# Reshaping a minibinder against an Arthrobacter DUF7793 protein

The starting design is a 74-residue minibinder that rests its second and third helices against the target, a DUF7793 domain-containing protein from Arthrobacter. The structures and binding effects described here, however plausible, are computed and not measured.

Target: MTYNTGANVSVGRVSQGISRITLRPSARITEEDGQRTREELLALTGGTRGGVLLEITGVGSVSREAISVYSSAVTVSAFAILGSTPVDRVIAHGLLGLPLPACPSEYFTDEDEALNWLHSVSG

Starting binder: SPSFLSKKAYEILSKVTRKYYPDISDEDVYKILKYLFNQTEDELYSFYSFEMPDLSEDEKKLFVNIFIEEKKKN

Modelled complex:
């Protein structure tokens, strides 16, 4: 079994219409990481609009440049930001407090609640 | 106190942080303040307005200005 231990970001499918983006714990998420995420999300979804579960638990930082890349992604219908600690909540606020993306976004500490919310708003 | 903040700045900012996250560890206070230190003035104001909604305008301006002044020292 081979693990990808060097990547700061991983992208995968959770269910039809919902993708997962996972930020590596302690990572400093850069513009390059944002561009890779955007490319991988487009490849996975084929450009179809859908919800995203953004797992940030334990991430070190997310640059404004990476946020800008995510916010320009027209294929995201809703963001559920998943974390666990007060530090994660603070980082999530930085992501939510910008006017981008122009879609429903909310912070969660329970994955099932986040997924249920995504299904409810993604239609 | 962390190296990027004076002792007085750290005391003020950590006190309000612990008020709103009362069981927070010292390590997590450090991480939050380090994160906030790297934010722009508008981002800092947004943070305090959203996360600490019962702060007065004067209090929000105080905390934001502390970060701005501390950045000038670095």
């Amino acid at each position: 079994m081979t693990y990808n231990t060097g990547a700061n970001v991983s992208v995968g499918r959770v269910s039809q219409g919902i993708s997962r983006i996972t930020l590596r714990p302690s990572a400093r998420i850069t513009e390059e990481d944002g561009q890779r995420t955007r490319e991988e999300l487009l490849a996975l979804t084929g450009g179809t609009r859908g919800g995203v579960l953004l797992e940030i638990t334990g991430v070190g930082s997310v640059s404004r440049e990476a946020i800008s890349v995510y916010s320009s992604a027209v294929t995201v219908s809703a963001f559920a930001i998943l974390g666990s600690t007060p530090v994660d909540r603070v980082i999530a606020h930085g992501l939510l407090g910008l006017p981008l993306p122009a879609c429903p976004s909310e912070y969660f500490t329970d994955e099932d609640e986040a997924l249920n919310w995504l299904h409810s708003v993604s239609g | 106190s962390p190296s990027f903040l004076s002792k007085k700045a750290y005391e003020i900012l950590s006190k309000v942080t612990r008020k709103y996250y009362p069981d927070i560890s010292d390590e997590d206070v450090y991480k939050i303040l380090k994160y906030l230190f790297n934010q722009t003035e508008d981002e800092l104001y947004s943070f305090y307005s959203f996360e600490m909604p019962d702060l007065s305008e004067d209090e929000k301006k105080l905390f934001v200005n502390i970060f701005i002044e501390e950045k000038k020292k670095n």

The binder's Asp28, Lys31, Ile32 and Tyr35 in helix 2, together with Tyr21 in a loop, cover a hydrophobic patch formed by target Pro86, Val87, Val90 and Ile91. From helix 3, binder Ser46, Phe47, Phe50 and Glu51 gather around target His93. Salt bridges join binder Glu43 to target Arg64 and binder Glu51 to target Arg89. All substitutions below are in the binder.

## Design 1: p.Tyr21Ser/p.Phe47Arg

What is the expected effect of p.Tyr21Ser/p.Phe47Arg?

Prediction: Probably unchanged binding, so the starting design stays.

Binder Tyr21 lies against target Pro86 and Val90, and binder Phe47 against target Val90 and His93. With both rings replaced by polar side chains, the binder cannot be placed reliably, so contacts don't explain the tie.

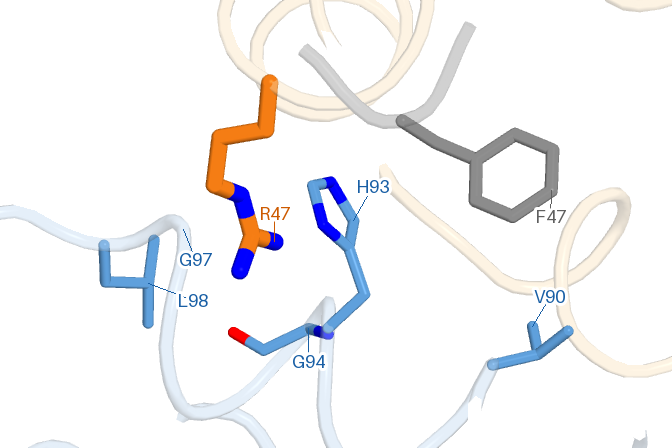
The p.Phe47Arg variant overlaid on the earlier pose, with the old side chain gray, the new one orange and target residues, including Val90 and His93, blue. Dashes in these pictures mark polar contacts in a single prediction; only those that persist from model to model count as bonds in the text.

## Design 2: p.Lys31Trp/p.Ser46Tyr

Does p.Lys31Trp/p.Ser46Tyr raise binding?

Prediction: It doesn't; expected binding falls below the starting design's.

Originally, binder Lys31 touches target Val87, and the backbone of binder Ser46 hydrogen-bonds to target His93. Two bulky rings may be hard to fit here, though the variant's pose is too uncertain to tell.

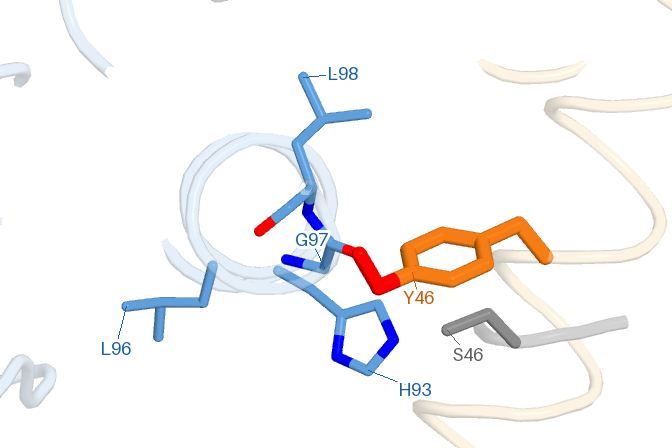
The p.Ser46Tyr substitution with target His93, Leu96, Gly97 and Leu98.

## Design 3: p.Lys34Glu/p.Tyr35Trp

Does p.Lys34Glu/p.Tyr35Trp bind worse than the starting design?

Prediction: No, they look comparable, and neither substitution is kept.

Binder position 34 makes no lasting target contact with either charge. Binder Trp35 keeps the tyrosine's contacts with target Val90 and Ile91 and extends to Gly94, with no apparent net benefit.

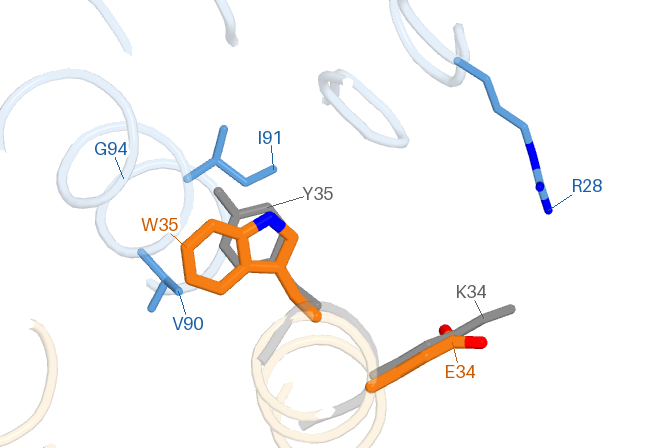
The p.Lys34Glu/p.Tyr35Trp pair with target Arg28, Val90, Ile91 and Gly94.

## Design 4: p.Gln39Trp/p.Phe50Tyr

If the budget covers only improvements, does p.Gln39Trp/p.Phe50Tyr qualify?

Prediction: It qualifies; computed binding rises sharply, making this the best design so far.

The binder's loop residue Gln39 has no stable partner, whereas tryptophan reaches target Val90, His93 and Gly94. Binder Tyr50 stays against target His93, as phenylalanine does. Meanwhile, binder Tyr35 gains contact with target Ser61 and a hydrogen bond to the backbone of target Val62. Burying more surface under the tryptophan plausibly helps, but neither substitution is tested alone.

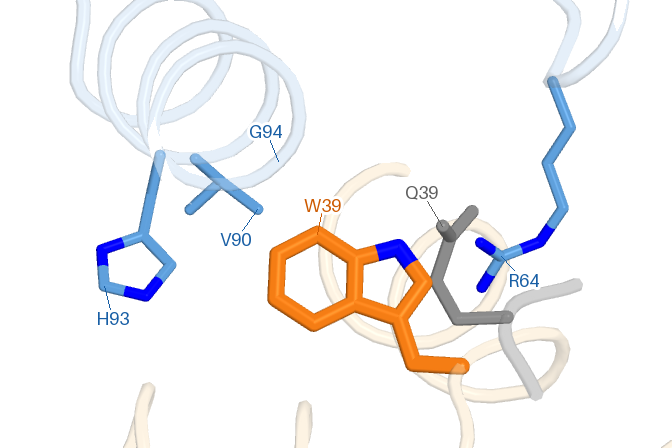
The p.Gln39Trp substitution with target Arg64, Val90, His93 and Gly94.

## Design 5: p.Asp28Trp/p.Glu51Trp

What should we expect from adding p.Asp28Trp/p.Glu51Trp?

Prediction: Probably much weaker binding than design 4.

In design 4, binder Asp28 sits against target Val87, and binder Glu51 pairs with target Arg89. Tryptophan cannot form that salt bridge and may crowd either site, but no dependable pose emerges to check this.

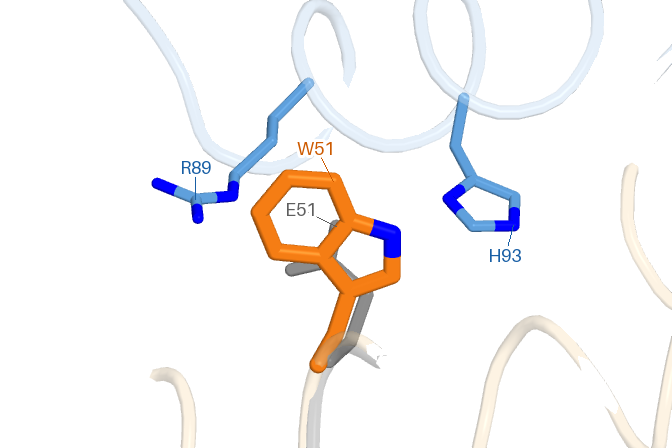
The p.Glu51Trp variant overlaid on the earlier pose, with target Arg89 and His93.

## Design 6: p.Asp28Met/p.Asn38Thr

Does p.Asp28Met/p.Asn38Thr strengthen binding?

Prediction: No, modelled binding weakens relative to design 4.

Binder Met28 keeps the aspartate's contact with target Val87 and adds Thr85. However, the backbone hydrogen bond from binder Asn38 to target Arg64 gives way to a glancing touch from threonine. That loss may outweigh the added packing.

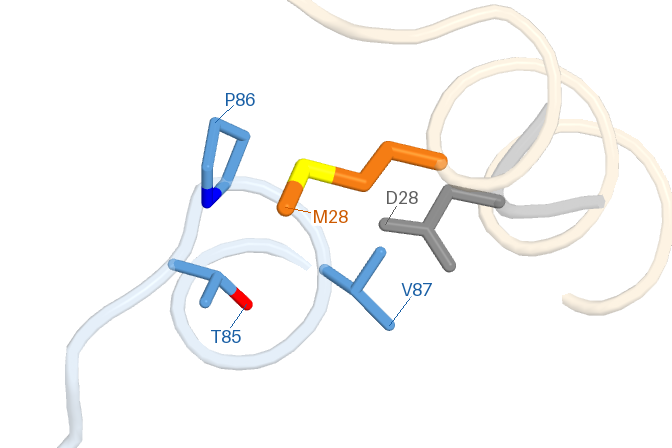
The p.Asp28Met substitution with target Thr85, Pro86 and Val87.

## Design 7: p.Asp28Ile/p.Glu51Tyr

Is p.Asp28Ile/p.Glu51Tyr worse at binding than the best design so far?

Prediction: Yes, it is expected to be far worse.

The binder again gives up the acidic residues facing target Val87 and Arg89, and its placement becomes uncertain. As in design 5, trading them for bulkier, less polar groups may spoil the fit.

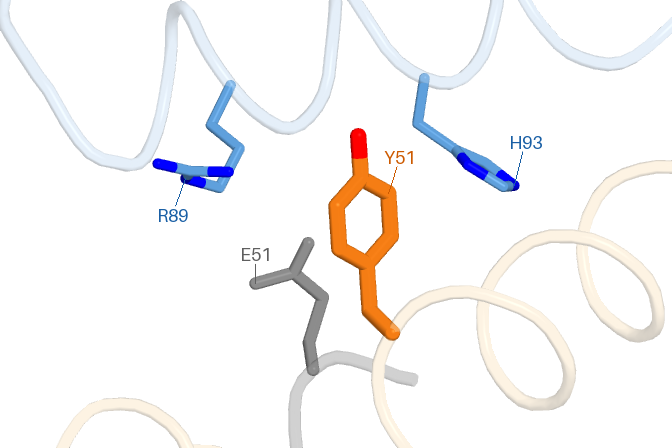
The p.Glu51Tyr substitution with target Arg89 and His93.

## Design 8: p.Ser46Asp/p.Glu51Gln

With funds only for stronger binders, does p.Ser46Asp/p.Glu51Gln make the cut?

Prediction: It does; expected binding goes up, and this replaces design 4 as the best design so far.

Binder position 46 only brushes target His93, both before and after. Binder Gln51 loses the salt bridge but remains against target Arg89, and now also touches and hydrogen-bonds to target His93. The neutral amide may suit this spot, although its effect can't be separated from the aspartate's. Elsewhere, binder Asn38 loses its backbone bond to target Arg64.

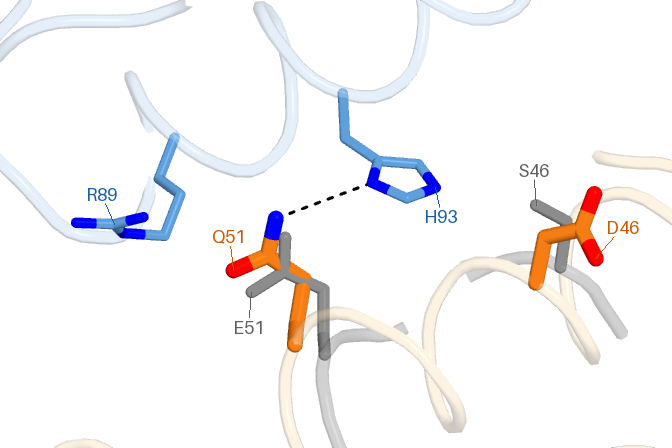
The p.Ser46Asp/p.Glu51Gln pair with target Arg89 and His93.

## Design 9: p.Tyr21Phe/p.Gln51Tyr

How is p.Tyr21Phe/p.Gln51Tyr expected to fare?

Prediction: Probably greatly diminished binding compared with design 8.

Binder Phe21 still meets target Pro86. Binder Tyr51 still touches target Arg89 and His93, but hydrogen-bonds to the arginine's backbone instead of to the histidine. These modest differences don't explain so large a drop.

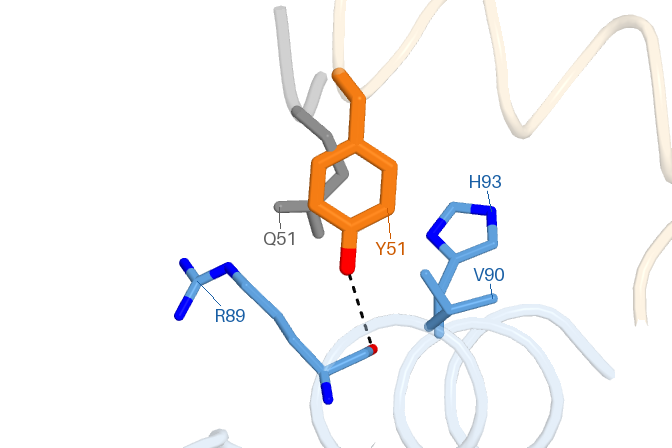
The p.Gln51Tyr substitution with target Arg89, Val90 and His93.

## Design 10: p.Asp28Met/p.Tyr50Glu

Does p.Asp28Met/p.Tyr50Glu improve on design 8?

Prediction: It doesn't; computed binding drops steeply.

The binder shifts. Its residue 28 moves from target Val87 to His93, Leu96 and Gly97, while its residue 50 leaves target His93 and merely grazes Arg28, Gly60 and Ser61. Binder Tyr35, Glu43 and Gln51 respectively lose their packing with target Ser61, salt bridge to Arg64 and hydrogen bond to His93. The substitutions seem to undermine the original arrangement.

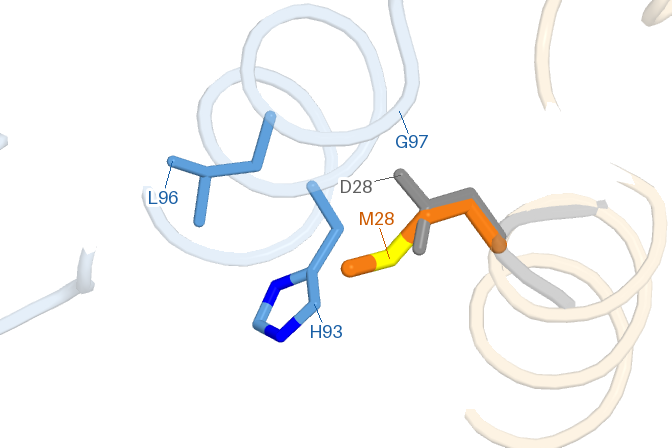
The p.Asp28Met substitution with target His93, Leu96 and Gly97, the old binder overlaid on the new pose.

## Design 11: p.Glu43Leu/p.Tyr50His

Is p.Glu43Leu/p.Tyr50His a weaker binder than design 8?

Prediction: No, their modelled binding is comparable, and design 8 stays.

Binder Leu43 exchanges the salt bridge with target Arg64 for contact with target Gly97. Binder His50 meets target His93 more lightly than tyrosine does, while the backbone of binder Phe47 gains a hydrogen bond to that same histidine. Gains and losses may cancel.

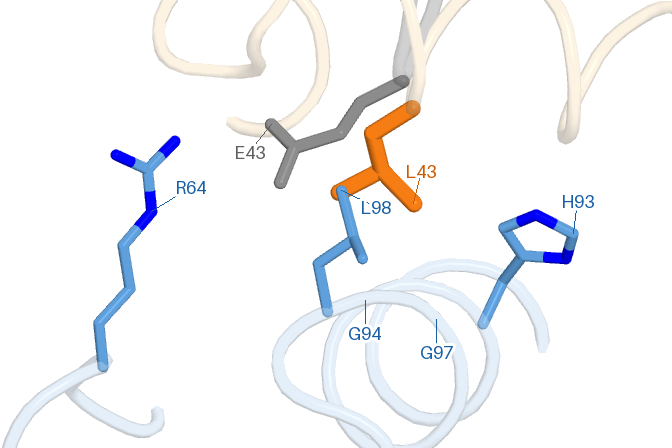
The p.Glu43Leu substitution with target residues including Arg64, Gly97 and Leu98.

## Design 12: p.Phe47Arg/p.Tyr50Asn

If only gains are worth paying for, does p.Phe47Arg/p.Tyr50Asn qualify?

Prediction: No, expected binding falls far below design 8's.

Binder Phe47 covers target Val90 and His93; arginine instead lies along target Gly97 and Leu98 and hydrogen-bonds to the backbone of Gly94. Binder Asn50 loses hold of target His93. Although binder Tyr48 picks up target Val90, the new contacts apparently cannot replace two rings around the histidine.

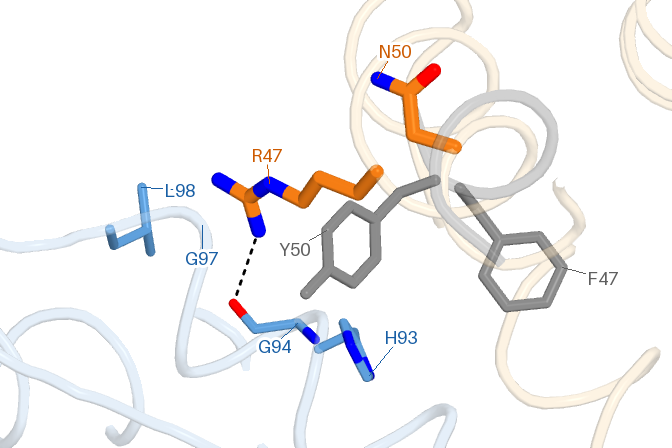
The p.Phe47Arg/p.Tyr50Asn pair with target His93, Gly94, Gly97 and Leu98, the old binder overlaid on the new pose.

## Design 13: p.Ile32Ser/p.Trp39Phe

What is the likely outcome of p.Ile32Ser/p.Trp39Phe?

Prediction: Probably a large loss of binding relative to design 8.

Binder Ile32 nestles among target Pro86, Val87 and Val90, and binder Trp39 spans target Val90, His93 and Gly94. Shrinking both plausibly removes hydrophobic packing, though the new contacts can't be established.

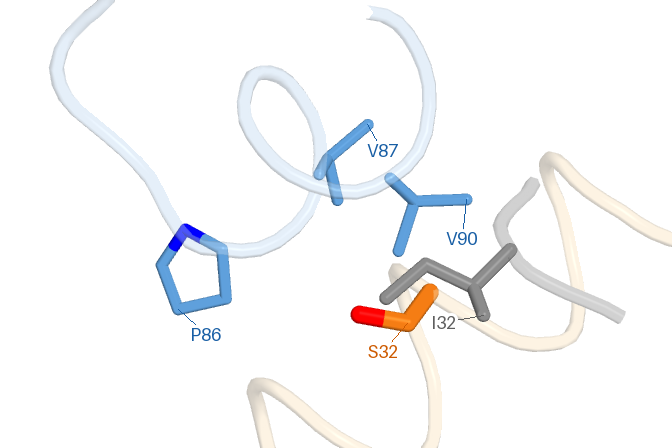
The p.Ile32Ser substitution with target Pro86, Val87 and Val90.

## Design 14: p.Ile32Gly/p.Tyr35Phe

Does p.Ile32Gly/p.Tyr35Phe raise binding over design 8?

Prediction: No, it lowers modelled binding substantially.

Glycine removes the side chain facing target Pro86, Val87 and Val90, and may loosen binder helix 2. Phenylalanine lacks the hydroxyl with which binder Tyr35 bonds to the backbone of target Val62. With no trustworthy pose, either loss could contribute.

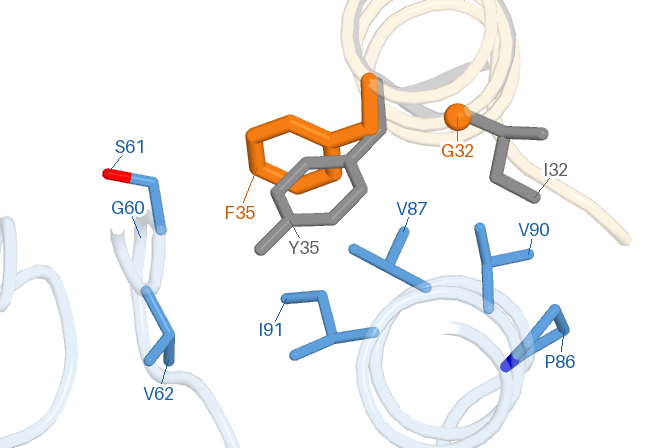
The p.Ile32Gly/p.Tyr35Phe variant overlaid on the earlier pose, with target residues including Val62, Val87, Val90 and Ile91.

## Design 15: p.Ile32Phe/p.Glu43Asp

Does p.Ile32Phe/p.Glu43Asp bind less well than the best design so far?

Prediction: Yes, computed binding is much poorer.

Phenylalanine may be too large for the isoleucine's place against target Pro86, Val87 and Val90, and aspartate too short to keep the salt bridge with target Arg64. Both ideas are tentative because the binder's position is unresolved.

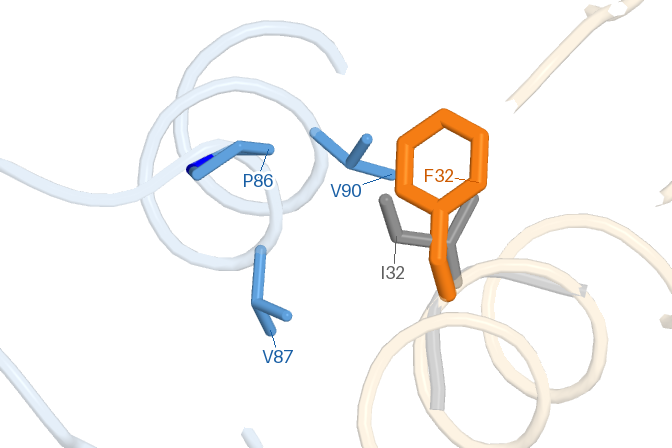
The p.Ile32Phe variant overlaid on the earlier pose, with target Pro86, Val87 and Val90.

## Design 16: p.Tyr21Arg/p.Asp28Glu

Would p.Tyr21Arg/p.Asp28Glu earn a place in a budget reserved for improvements?

Prediction: It wouldn't; expected binding is far weaker than design 8's.

Binder residues 21 and 28 keep their respective partners, target Pro86 and Val87, so the contacts leave this decline unexplained.

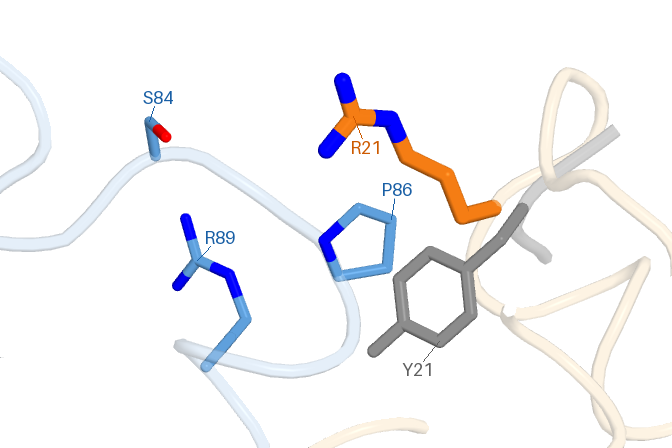
The p.Tyr21Arg substitution with target Ser84, Pro86 and Arg89.

## Design 17: p.Tyr21Met/p.Tyr50Ser

What is p.Tyr21Met/p.Tyr50Ser expected to do?

Prediction: Probably reduce binding sharply from design 8.

The two binder tyrosines rest on target Pro86 and His93. Methionine only skims target Pro86 and Val90, and serine hardly reaches target His93, suggesting that the broad rings supply useful contact surface in design 8.

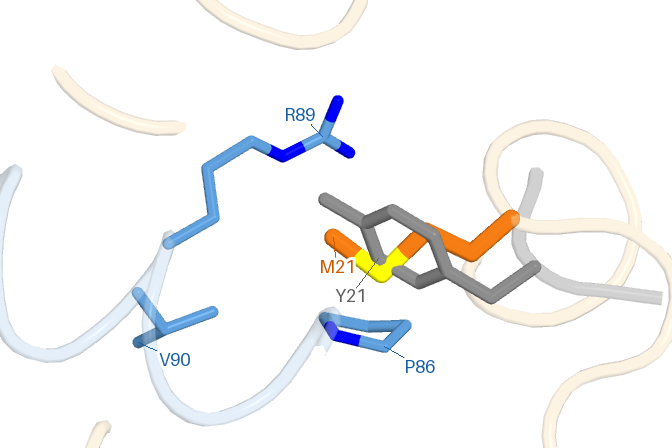
The p.Tyr21Met substitution with target Pro86, Arg89 and Val90.

## Design 18: p.Asp46Glu/p.Phe47Val

Does p.Asp46Glu/p.Phe47Val increase binding?

Prediction: No, modelled binding trails design 8 by a wide margin.

Binder Asp46 has only slight contact with target His93, whereas binder Phe47 lies against both target Val90 and His93. Valine may be too small to span them, but the variant yields no clear pose, and the glutamate could also matter.

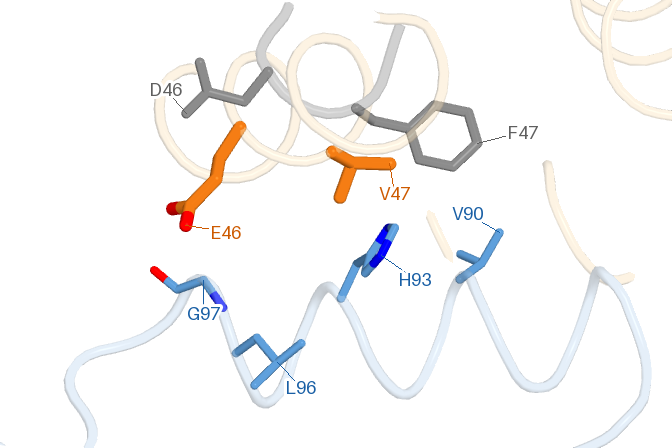
The p.Asp46Glu/p.Phe47Val pair with target Val90, His93, Leu96 and Gly97.

## Design 19: p.Tyr35Ile/p.Gln51Met

Is p.Tyr35Ile/p.Gln51Met worse at binding than design 8?

Prediction: No, it is expected to be better, and both substitutions are kept.

Binder Ile35 gives up the tyrosine's contacts with target Ser61 and Val62, keeps Ile91 and adds Val90. Binder Met51 lets go of target His93 but stays against target Arg89. Both positions lose hydrogen bonding, so nonpolar packing on the hydrophobic patch, and perhaps along the arginine's carbon chain, may more than compensate.

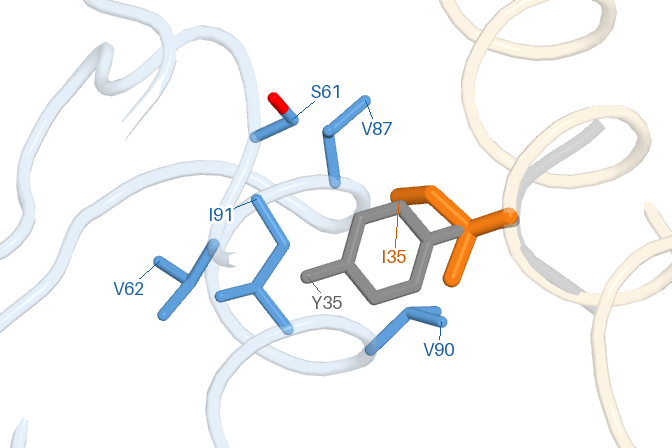
The p.Tyr35Ile substitution with target Ser61, Val62, Val87, Val90 and Ile91.

## The resulting design: p.Tyr35Ile/p.Gln39Trp/p.Ser46Asp/p.Phe50Tyr/p.Glu51Met

Design 19, which builds on designs 4 and 8, is the best overall. Its interface is modelled with confidence, and it is predicted to bind far better than the starting design.

Final binder: SPSFLSKKAYEILSKVTRKYYPDISDEDVYKILKILFNWTEDELYDFYSYMMPDLSEDEKKLFVNIFIEEKKKN

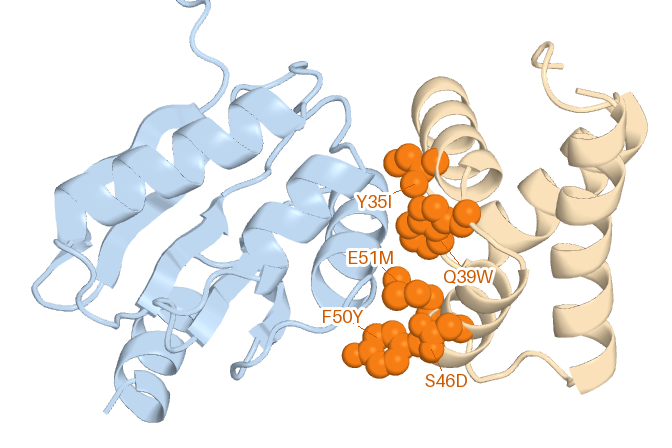
The final complex, with the target pale blue, the binder pale orange and side chains that differ from the start as orange spheres.

## What this target wants from a binder

Because every design changes two residues, preferences at single positions are inferences. The predictions favor nonpolar cover for target Pro86, Val87, Val90 and Ile91. Binder Ile32 is central, and designs with serine, glycine or phenylalanine there all fare much worse. Isoleucine at binder position 35 extends the cover, and tryptophan at 39 carries it to target His93 and Gly94.

Around target His93, they favor rings: binder Phe47 and Tyr50, alongside Asp46, which hydrogen-bonds to the histidine in the final model. Histidine appears tolerable at binder position 50, while glutamate, asparagine and serine accompany large losses. Against target Arg89, they favor a flexible, neutral methionine or glutamine at binder position 51 and disfavor tyrosine or tryptophan.

At the edges, the predictions favor keeping binder Asp28, since every design replacing it does worse. Replacing binder Tyr21 or Phe47 also looks risky: swapping both leaves the starting design level, but every later change to either accompanies a large predicted loss. The salt bridge from binder Glu43 to target Arg64 remains in the final design, though it seems more negotiable than the hydrophobic packing.